Target, universal stress protein F from Escherichia coli: MNRTILVPIDISDSELTQRVISHVEEEAKIDDAEVHFLTVIPSLPYYASLGLAYSAELPAMDDLKAEAKSQLEEIIKKFKLPTDRVHVHVEEGSPKDRILELAKKIPAHMIIIASHRPDITTYLLGSNAAAVVRHAECSVLVVR

Starting antibody Fv: VH: QVQLQESGPGLVKPSETLSLTCTVSGFLNSYEQLHWVRQAPGKGLEWLGVIYLSGSTEYNTPFTSRLTISVDTSKNQFSLKLSSVTAADTAVYYCARRLFFLPFHWGQGTLVTVSS VL: EIVLTQSPDFQSVTPKEKVTITCRASQSVHKSLHWYQQKPDQSPKLLIKHGSTLQSGIPSRFSGSGSGTDFTLTINSLEAEDAATYYCQQTLSYPYTFGQGTKLEIK

In silico complex, binder last:
């Protein structure tokens, strides 16, 4: 059975993605690992909470997922990985919950996740990295 | 109720730096993409670049040596600086925002003329 | 860079007629393509988002279709107020690009 690596990607933050590329490439060489990329998009109630002006103009969630998948596929091209060992996942909801759920399902042998620098308020995976480390049942590599 | 307002000098001399500010009313959050687009008189639309609240940027290839986009989250502003301008940089400059994957929400545009 | 090619560049049209404008992408943009209308001295106005979804407040005579590389904007029964320049835009990958524009005029 090949190793499986779960790589959560924040498609809105290219600097976080850039930090993990070399680490994912190196870990993927070990035992010809399967690499599962995941991006998590906010659910419709989250968008409504940011302001009422956006709630009536939102596309259907399936369209948002299709867009996110397209964006994630473009990002994955930056990783030098064999295409037959790459898997793409798009989920909606809380990043920490979706990451932990997928890690159990595939199952993941390792999670590679980027973390924000402490003084940056740009969020999605930074605060989730702490939750993932705390609750994951597999090894977690946090890239700073 | 999100609105964008461009501001800056309407006239810039050749070889100087074009400097514009876009003020965003409403909340800026980590999903915001803040873009600049321009349109020379009688010409099409040209994407210049983007900045995220993290400070991460992407610039259109012809502008990588001359363009700087920056953001000041405390003022809900982002700005454009284009150095070494010529008459070819005369255009209407638009700021725009994109929340996650939604289409652009455009500002009104401001004409900048590059002339002696 | 993804090049968007519109056709036609210019069209003179009689009111009430059907108008079709196409946008072809040099590589697949999936559904990350949007249509704008621009009148003189105005910012672009969104008509169709994500290939085929009509923007709120846009008359139903406007419609969009396509995915991947071939997209179409259709105006069923042109009105005088539709005289404008029309642009497609892709937002799949940087640099974001626009078509060269299609100018519609009324005969």
């Amino acid at each position: 059975m090949n190793r499986t690596i779960l790589v959560p990607i924040d498609i809105s933050d290219s600097e976080l993605t850039q930090r993990v590329i070399s680490h994912v490439e190196e870990e993927a060489k070990i035992d010809d690992a399967e690499v599962h990329f995941l991006t998590v998009i906010p659910s419709l109630p989250y968008y409504a909470s940011l302001g009422l002006a956006y709630s009536a103009e939102l596309p259907a969630m399936d369209d948002l997922k299709a867009e996110a998948k397209s964006q994630l596929e473009e990002i994955i091209k930056k990783f030098k990985l064999p295409t037959d060992r790459v898997h793409v996942h798009v989920e909606e909801g809380s990043p920490k919950d979706r990451i932990l759920e997928l890690a159990k399902k595939i199952p993941a042998h390792m999670i590679i996740i980027a973390s924000h620098r402490p003084d940056i308020t740009t969020y999605l995976l930074g605060s989730n990295a702490a939750a993932v480390v705390r609750h994951a049942e597999c090894s977690v590599l946090v890239v700073r | 109720q999100v609105q964008l307002q461009e501001s800056g000098p309407g006239l810039v001399k050749p070889s100087e730096t074009l400097s514009l500010t876009c003020t965003v009313s409403g909340f800026l959050n980590s999903y915001e993409q803040l873009h600049w687009v321009r349109q020379a008189p009688g010409k099409g639309l040209e994407w210049l670049g983007v900045i995220y609240l993290s400070g991460s940027t992407e610039y259109n290839t012809p502008f990588t040596s001359r363009l700087t986009i920056s953001v000041d989250t405390s003022k809900n502003q982002f700005s454009l600086k284009l150095s070494s301008v010529t008459a070819a940089d005369t255009a209407v400059y638009y700021c725009a925002r994109r929340l996650f994957f939604l289409p652009f929400h455009w500002g009104q545009g401001t004409l900048v003329t590059v002339s002696s | 860079e993804i090049v968007l090619t519109q056709s036609p560049d210019f069209q003179s049209v009689t009111p009430k007629e059907k108008v079709t404008i196409t946008c072809r992408a040099s590589q697949s943009v999936h559904k990350s393509l949007h249509w704008y209308q621009q009148k003189p001295d105005q910012s672009p106005k969104l008509l169709i988002k994500h290939g085929s979804t009509l923007q709120s407040g846009i008359p139903s005579r406007f419609s969009g279709s396509g995915s991947g590389t071939d997209f179409t904007l259709t105006i069923n029964s042109l009105e005088a107020e539709d005289a404008a320049t029309y642009y497609c835009q892709q937002t799949l990958s940087y640099p974001y690009t626009f078509g060269q524009g299609t100018k519609l005029e009324i005969k």

Antibody residues are marked HC (heavy chain) or LC (light chain) and numbered sequentially along each chain; unmarked residues belong to the target. At the starting site, CDR-H3 lay against a hydrophobic patch (I11, I41, P42, A68) and against Y47, Y54 and P59. CDR-H2 met S12 and E15, while the LC faced a polar helix bearing E67, S70, Q71 and E74. All structures and effects on binding were computed by a predictive model, not measured.

LC H30→Q replaced a CDR-L1 histidine that rested on S70. Predicted affinity was about unchanged, and the parent was kept. The Fv took a different pose, with the glutamine only grazing I75 and K78.

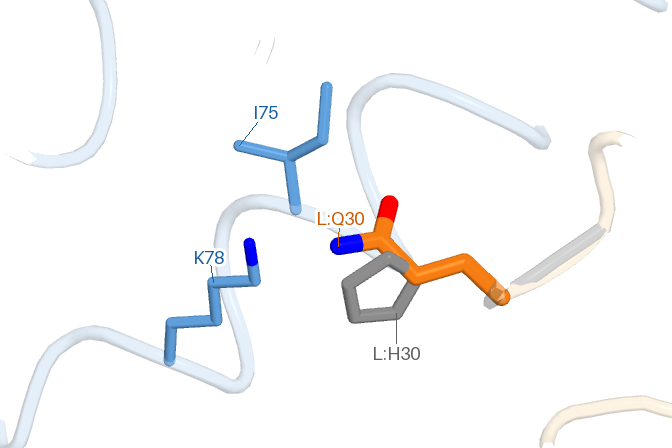
LC H30→Q near I75 and K78, with the old binder overlaid on the new pose (old side chain gray, new orange, target blue). Throughout, dashed lines are the polar contacts of just the one model drawn; the discussion ignores those that don't recur across predictions.

HC F101→L altered a CDR-H3 residue that contacted I11, I41, E67, A68 and Q71. The mutant was predicted to bind better and became the parent. Leucine retained I11, E67 and A68 in a shifted pose that brought CDR-H1 onto Y47. A smaller aliphatic group probably fitted between patch and helix more easily than the ring.

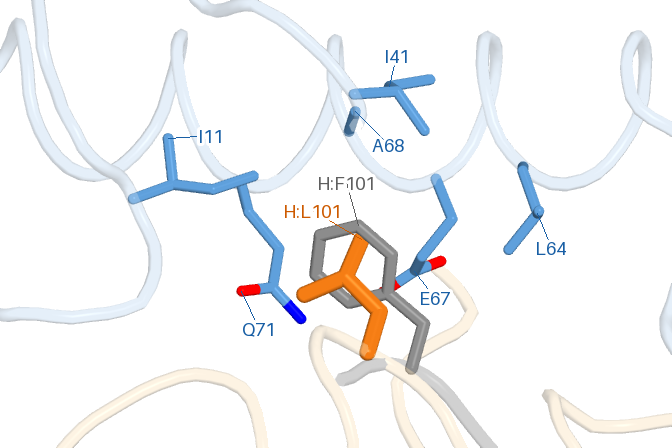
HC F101→L among I11, I41, L64, E67, A68 and Q71.

The next mutant combined HC G26→H, HC F100→M and LC H30→T. The CDR-H1 glycine had brushed G51, the phenylalanine had covered I11, I41 and P42, and the histidine had touched S70 and hydrogen-bonded to E74. The predicted effect was neutral, and none was retained. HC H26 reached L52, HC M100 made a backbone hydrogen bond to Y47, and LC T30 bonded to S70. Losses at E74 and in CDR-H1 may have offset these gains.

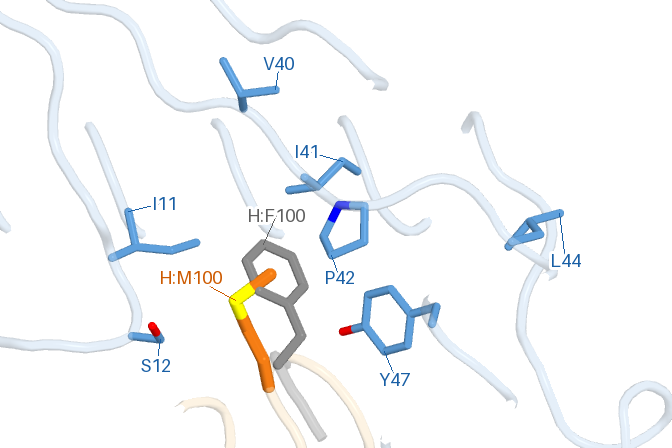
HC F100→M beside I11, S12, I41, P42 and Y47.

HC F100→M, on the hydrophobic patch, was then paired with LC L92→R, at a CDR-L3 leucine lying against Q71 and E74. This mutant was level with the parent by the score and was set aside. Methionine kept I41 and P42, and arginine formed salt bridges with E67 and E74. The cost of desolvating those charges may have cancelled their benefit.

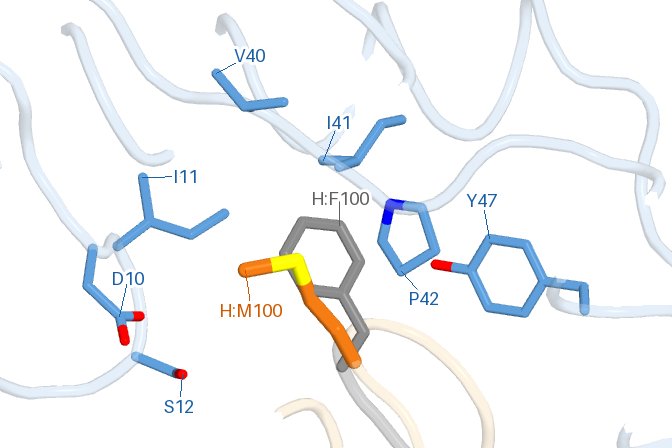
HC F100→M with I11, I41, P42 and Y47.

HC E32→D shortened a CDR-H1 side chain touching L52, and LC S32→N enlarged one hydrogen-bonded to E67 and Q71. Predicted affinity fell, and the pair was dropped. The complex could not be placed reliably, so no contacts were available to explain the loss.

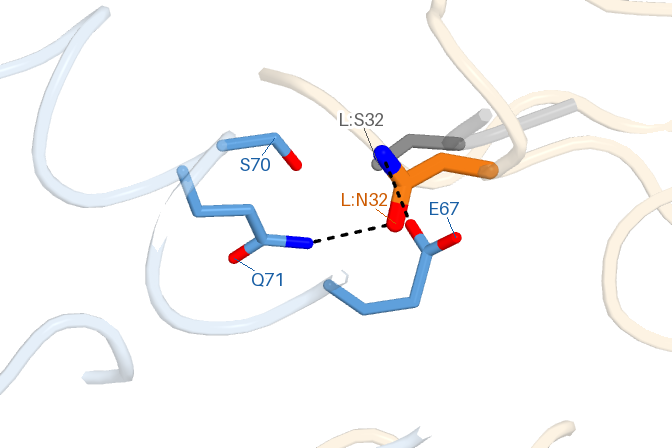
LC S32→N near E67, S70 and Q71.

HC E32→D was next joined by HC F100→E and LC H30→K, at positions that contacted L52, the hydrophobic patch, and S70 and E74, respectively. The modelled interface neither improved nor deteriorated, so the parent stood. Aspartate hydrogen-bonded to Y54, and lysine formed a salt bridge with E73. Glutamate left the patch and made only a backbone bond to Y47, suggesting that polar gains balanced lost packing.

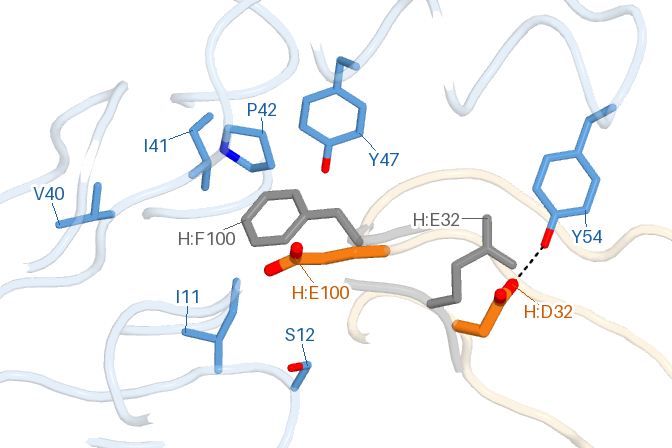
HC F100→E and HC E32→D with I11, I41, P42, Y47 and Y54.

HC L28→F, at a CDR-H1 position without stable contacts, accompanied LC H30→K, at the histidine facing S70 and E74. The predicted effect was slightly positive, and both were carried forward. Lysine again paired with E73 and also bonded to the S70 backbone, whereas phenylalanine merely skimmed Y54. A positive charge plausibly suited this acidic helix, although the two mutations were not separated.

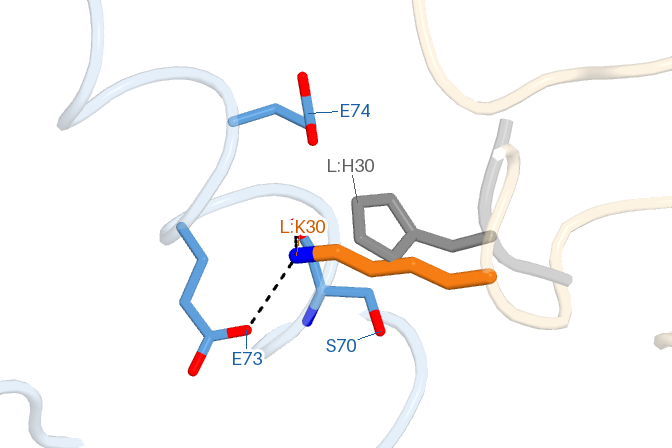
LC H30→K beside S70, E73 and E74.

HC N29→I changed a CDR-H1 residue that lay against Y46. Predicted binding stayed much the same, and asparagine was retained. Isoleucine settled on Y47 instead, and the shifted pose traded a hydrogen bond to D13 for packing at L52, apparently with little net gain.

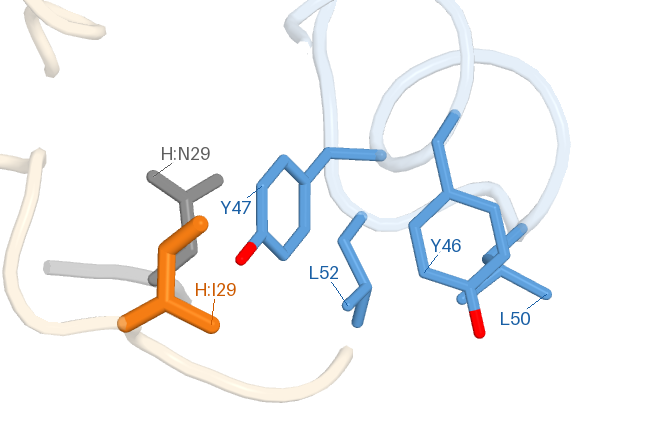
HC N29→I near Y46, Y47, L50 and L52.

HC Y52→F removed the hydroxyl from a CDR-H2 tyrosine that rested on S12 and D13 and bonded to the S12 backbone. Predicted affinity rose slightly, making this mutant the parent. The ring kept both packing contacts, so the hydrogen bond seemed dispensable, but the contacts did not account for the gain.

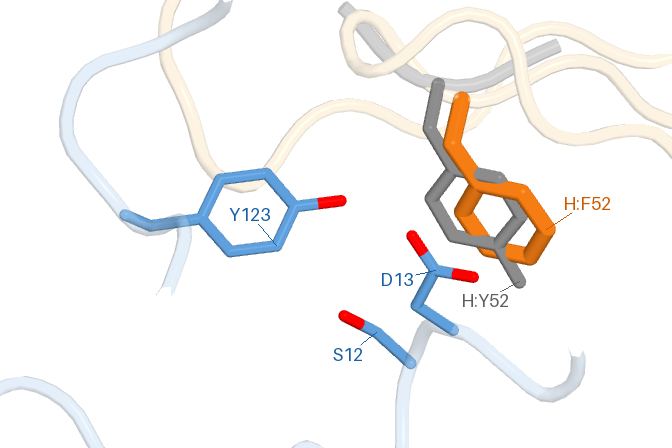
HC Y52→F with S12, D13 and Y123.

HC S30→I replaced a CDR-H1 serine that had no persistent partner in the parent. The mutant was probably inferior by the score and was not kept. Isoleucine reached L124, but the accompanying shift separated HC F52 from D13 and HC L102 from Y47, perhaps a poor exchange.

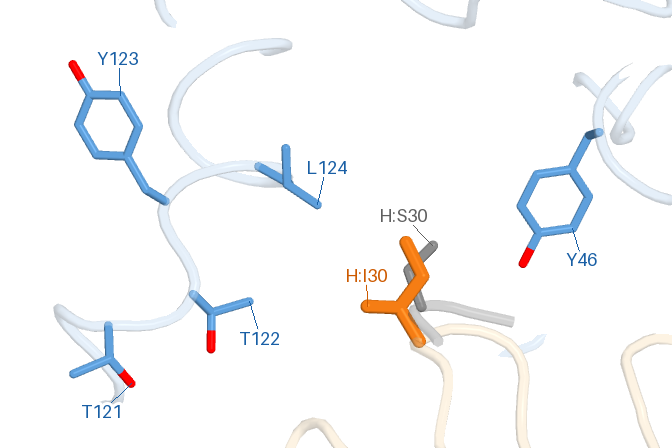
HC S30→I near Y46, T122 and L124.

HC Y31→V, HC E32→D and LC L92→H were introduced together. The tyrosine had touched P42 and Y46, the glutamate nothing consistently, and the leucine S70, Q71 and E74. The modelled interface deteriorated, and all were discarded. Valine held only Y46, aspartate remained unengaged, and histidine bonded to Q71 and E74 but left S70. Reduced packing was a possible cause, though no single mutation could be blamed.

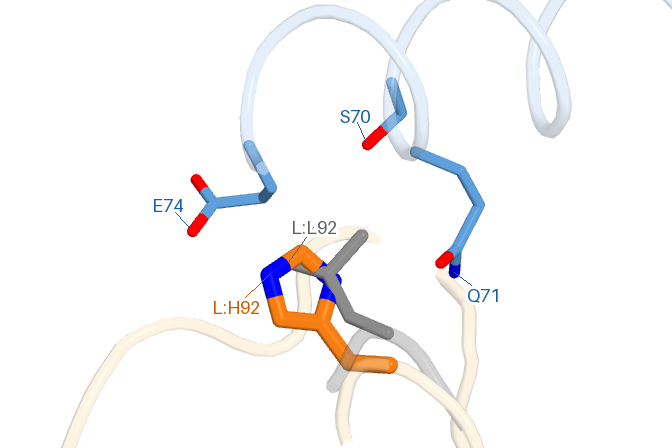
LC L92→H against S70, Q71 and E74.

HC E58→L removed a CDR-H2 hydrogen-bond partner of S14, while HC L102→F enlarged a CDR-H3 residue lying on Y47 and P59. The pair was predicted to bind worse and was rejected. Phenylalanine added a contact with target L58, but the new leucine scarcely reached S14, and HC S56 lost its bond to D13. A weaker polar network there may have outweighed the extra packing.

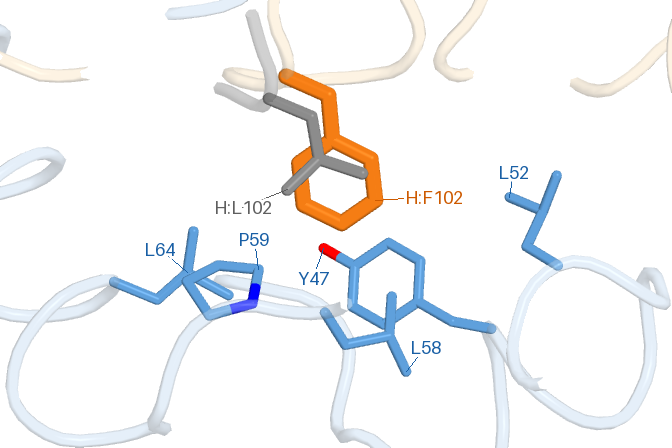
HC L102→F among target Y47, L58 and P59.

HC F100→M was then made alone, at the ring covering I11, I41 and P42. Predicted affinity hardly moved, and the parent remained. Methionine preserved those contacts and added the backbone bond to Y47, suggesting that the position did not require an aromatic group.

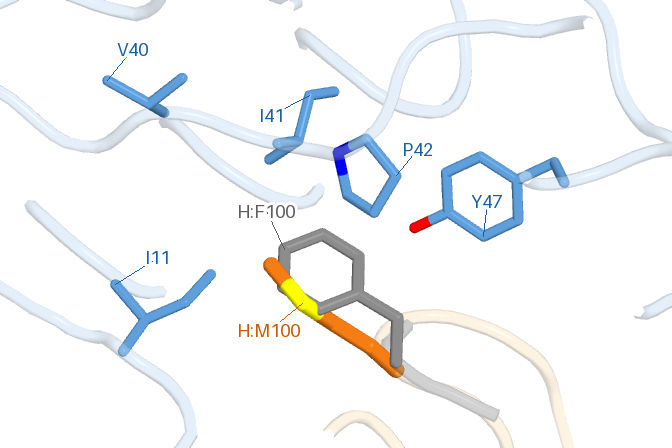
HC F100→M against I11, V40, I41, P42 and Y47.

LC K30→L replaced the lysine that touched S70 and paired with E73. The predicted effect was negative, so lysine stayed. Leucine lay along S70, Q71 and E74 but could not form the salt bridge, supporting the inference that charge served better here than nonpolar contact.

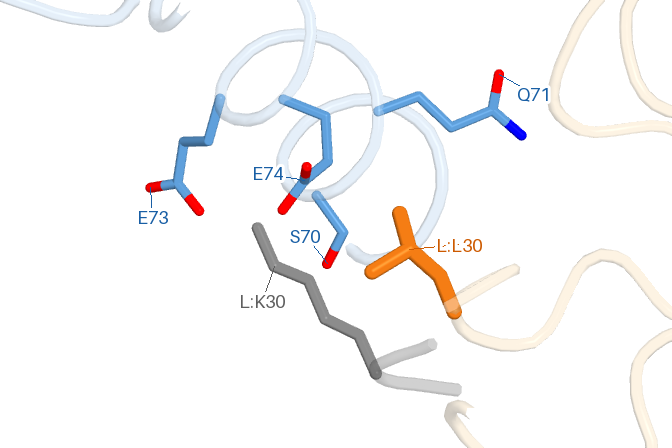
LC K30→L beside S70, Q71, E73 and E74.

HC L53→G in CDR-H2 and LC Q55→H in CDR-L2, both at positions lacking stable contacts, were combined with HC F100→L on the hydrophobic patch. The mutant was superior by the score and became the parent. HC L100 touched I11 and S12 and made the backbone bond to Y47, while HC L101 gained I41; the other two new residues stayed unengaged. The adjacent leucines may have shared the patch more comfortably, but indirect effects of the other mutations could not be excluded.

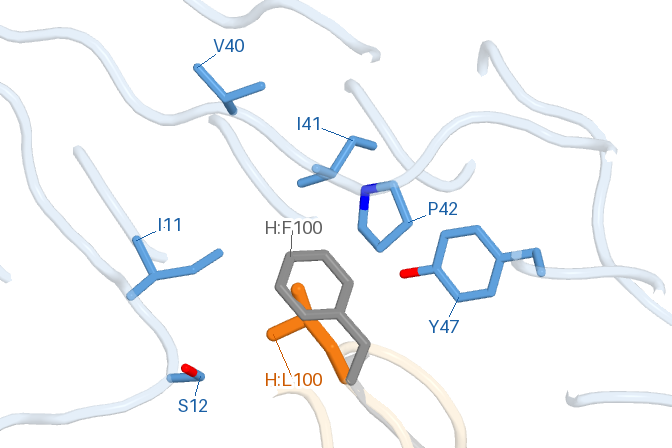
HC F100→L with I11, S12, I41, P42 and Y47.

HC L100→W put a bulky ring in place of the leucine contacting I11, S12 and Y47. Predicted binding was essentially unaltered, and leucine was kept. Tryptophan spread across I11, I41, P42, L44 and A68 but lacked the backbone bond to Y47, possibly an even trade.

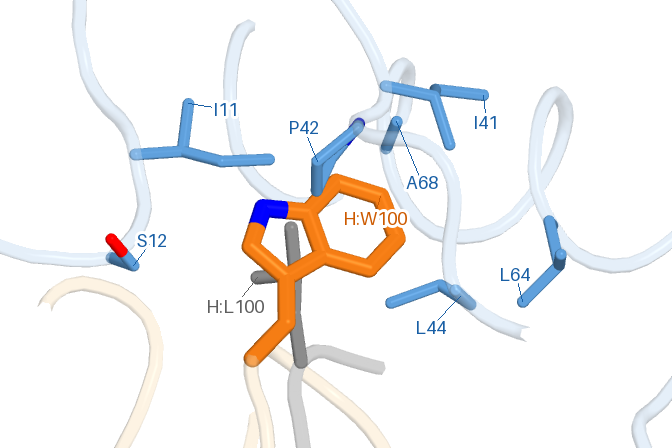
HC L100→W among I11, I41, P42, L44 and A68.

HC S54→N changed a CDR-H2 serine bonded to D13, and LC L92→S changed the leucine resting on S70 and E74. Predicted affinity fell sharply, and neither was adopted. No dependable pose emerged, leaving the cause, and each mutation's share in it, unresolved.

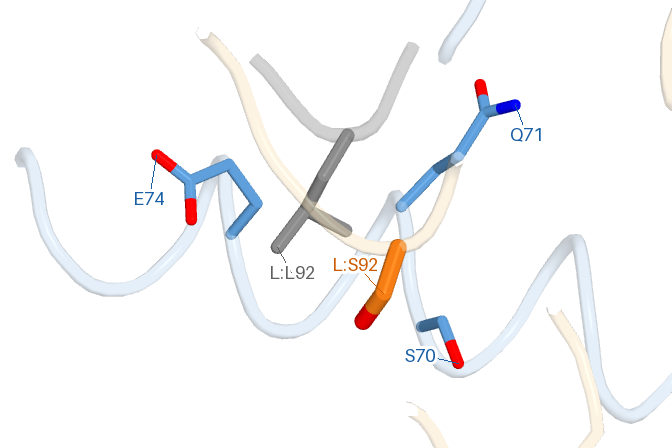
LC L92→S near S70, Q71 and E74.

HC N29→F replaced the asparagine, which in this parent lay against L50. The predicted effect was probably negative, and the parent was unchanged. The new residue made a backbone bond to T122, while HC V2, HC F52 and HC H105 lost contacts with A53, S12 and Y54, respectively. Accommodating the ring may have disturbed packing elsewhere.

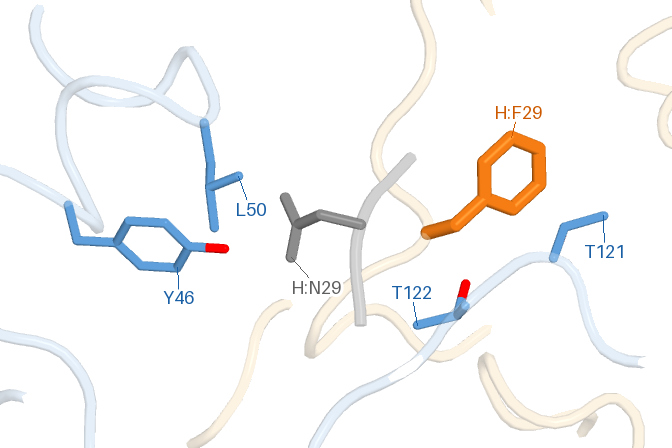
HC N29→F near Y46, L50, T121 and T122.

HC N29→F was also combined with HC E32→D, altering both the L50 contact and a hydrogen bond to Y54. This mutant was predicted to bind worse and was discarded. Phenylalanine lay on Y47, L50 and G51, but aspartate made no lasting contact, perhaps being too short to reach Y54 in this pose.

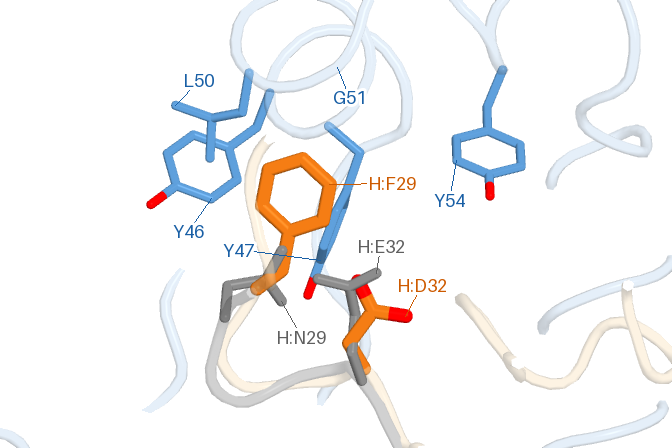
HC N29→F and HC E32→D with Y46, Y47, L50, G51 and Y54.

The best design carried HC L28→F, HC Y52→F, HC L53→G, HC F100→L, HC F101→L, LC H30→K and LC Q55→H. It was predicted to bind far better than the starting Fv, with moderate confidence in the modelled interface.

Final sequence: VH: QVQLQESGPGLVKPSETLSLTCTVSGFFNSYEQLHWVRQAPGKGLEWLGVIFGSGSTEYNTPFTSRLTISVDTSKNQFSLKLSSVTAADTAVYYCARRLLLLPFHWGQGTLVTVSS VL: EIVLTQSPDFQSVTPKEKVTITCRASQSVKKSLHWYQQKPDQSPKLLIKHGSTLHSGIPSRFSGSGSGTDFTLTINSLEAEDAATYYCQQTLSYPYTFGQGTKLEIK

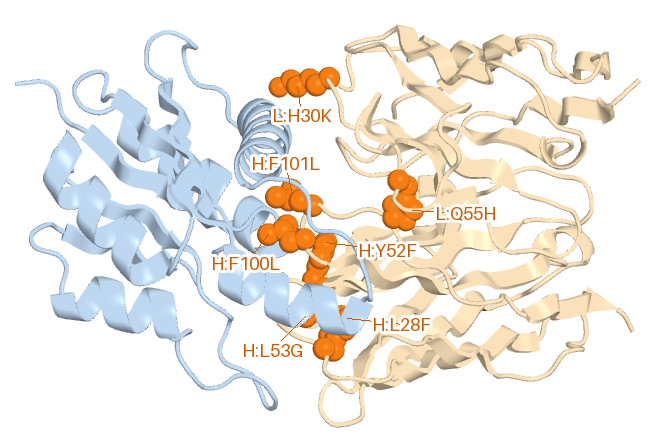
The final complex, with the target in pale blue, the Fv in pale orange and side chains differing from the start as orange spheres.

Overall, the predictions favored a hydrophobic CDR-H3 flanked by polar contacts. The clearest single preference was for leucine over phenylalanine at HC 101, against I11, I41, L64, E67 and A68. HC 100 was more permissive: leucine was retained, but methionine and tryptophan each matched their parents. HC L99 and HC L102 extended the nonpolar surface over Y47, L50, Y54 and P59. Along the acidic helix, the favored arrangement had lysine at LC 30 to pair with E73, serine at LC 32 bonded to E67, and leucine at LC 92, where arginine was also tolerated. Opposite S12 to E15, it had a plain phenyl ring at HC 52 and hydrogen bonds from HC S54, HC S56 and HC E58.

The predictions disfavored exchanging LC K30 for leucine, and probably also adding bulk to CDR-H1 through HC S30→I or HC N29→F. Mutants containing HC Y31→V, HC S54→N, HC E58→L, HC L102→F, LC S32→N, or histidine or serine at LC 92 were also inferior by the score, as were most containing HC E32→D, but these mutations were seen only in combination. Additional contacts alone did not reliably raise predicted affinity.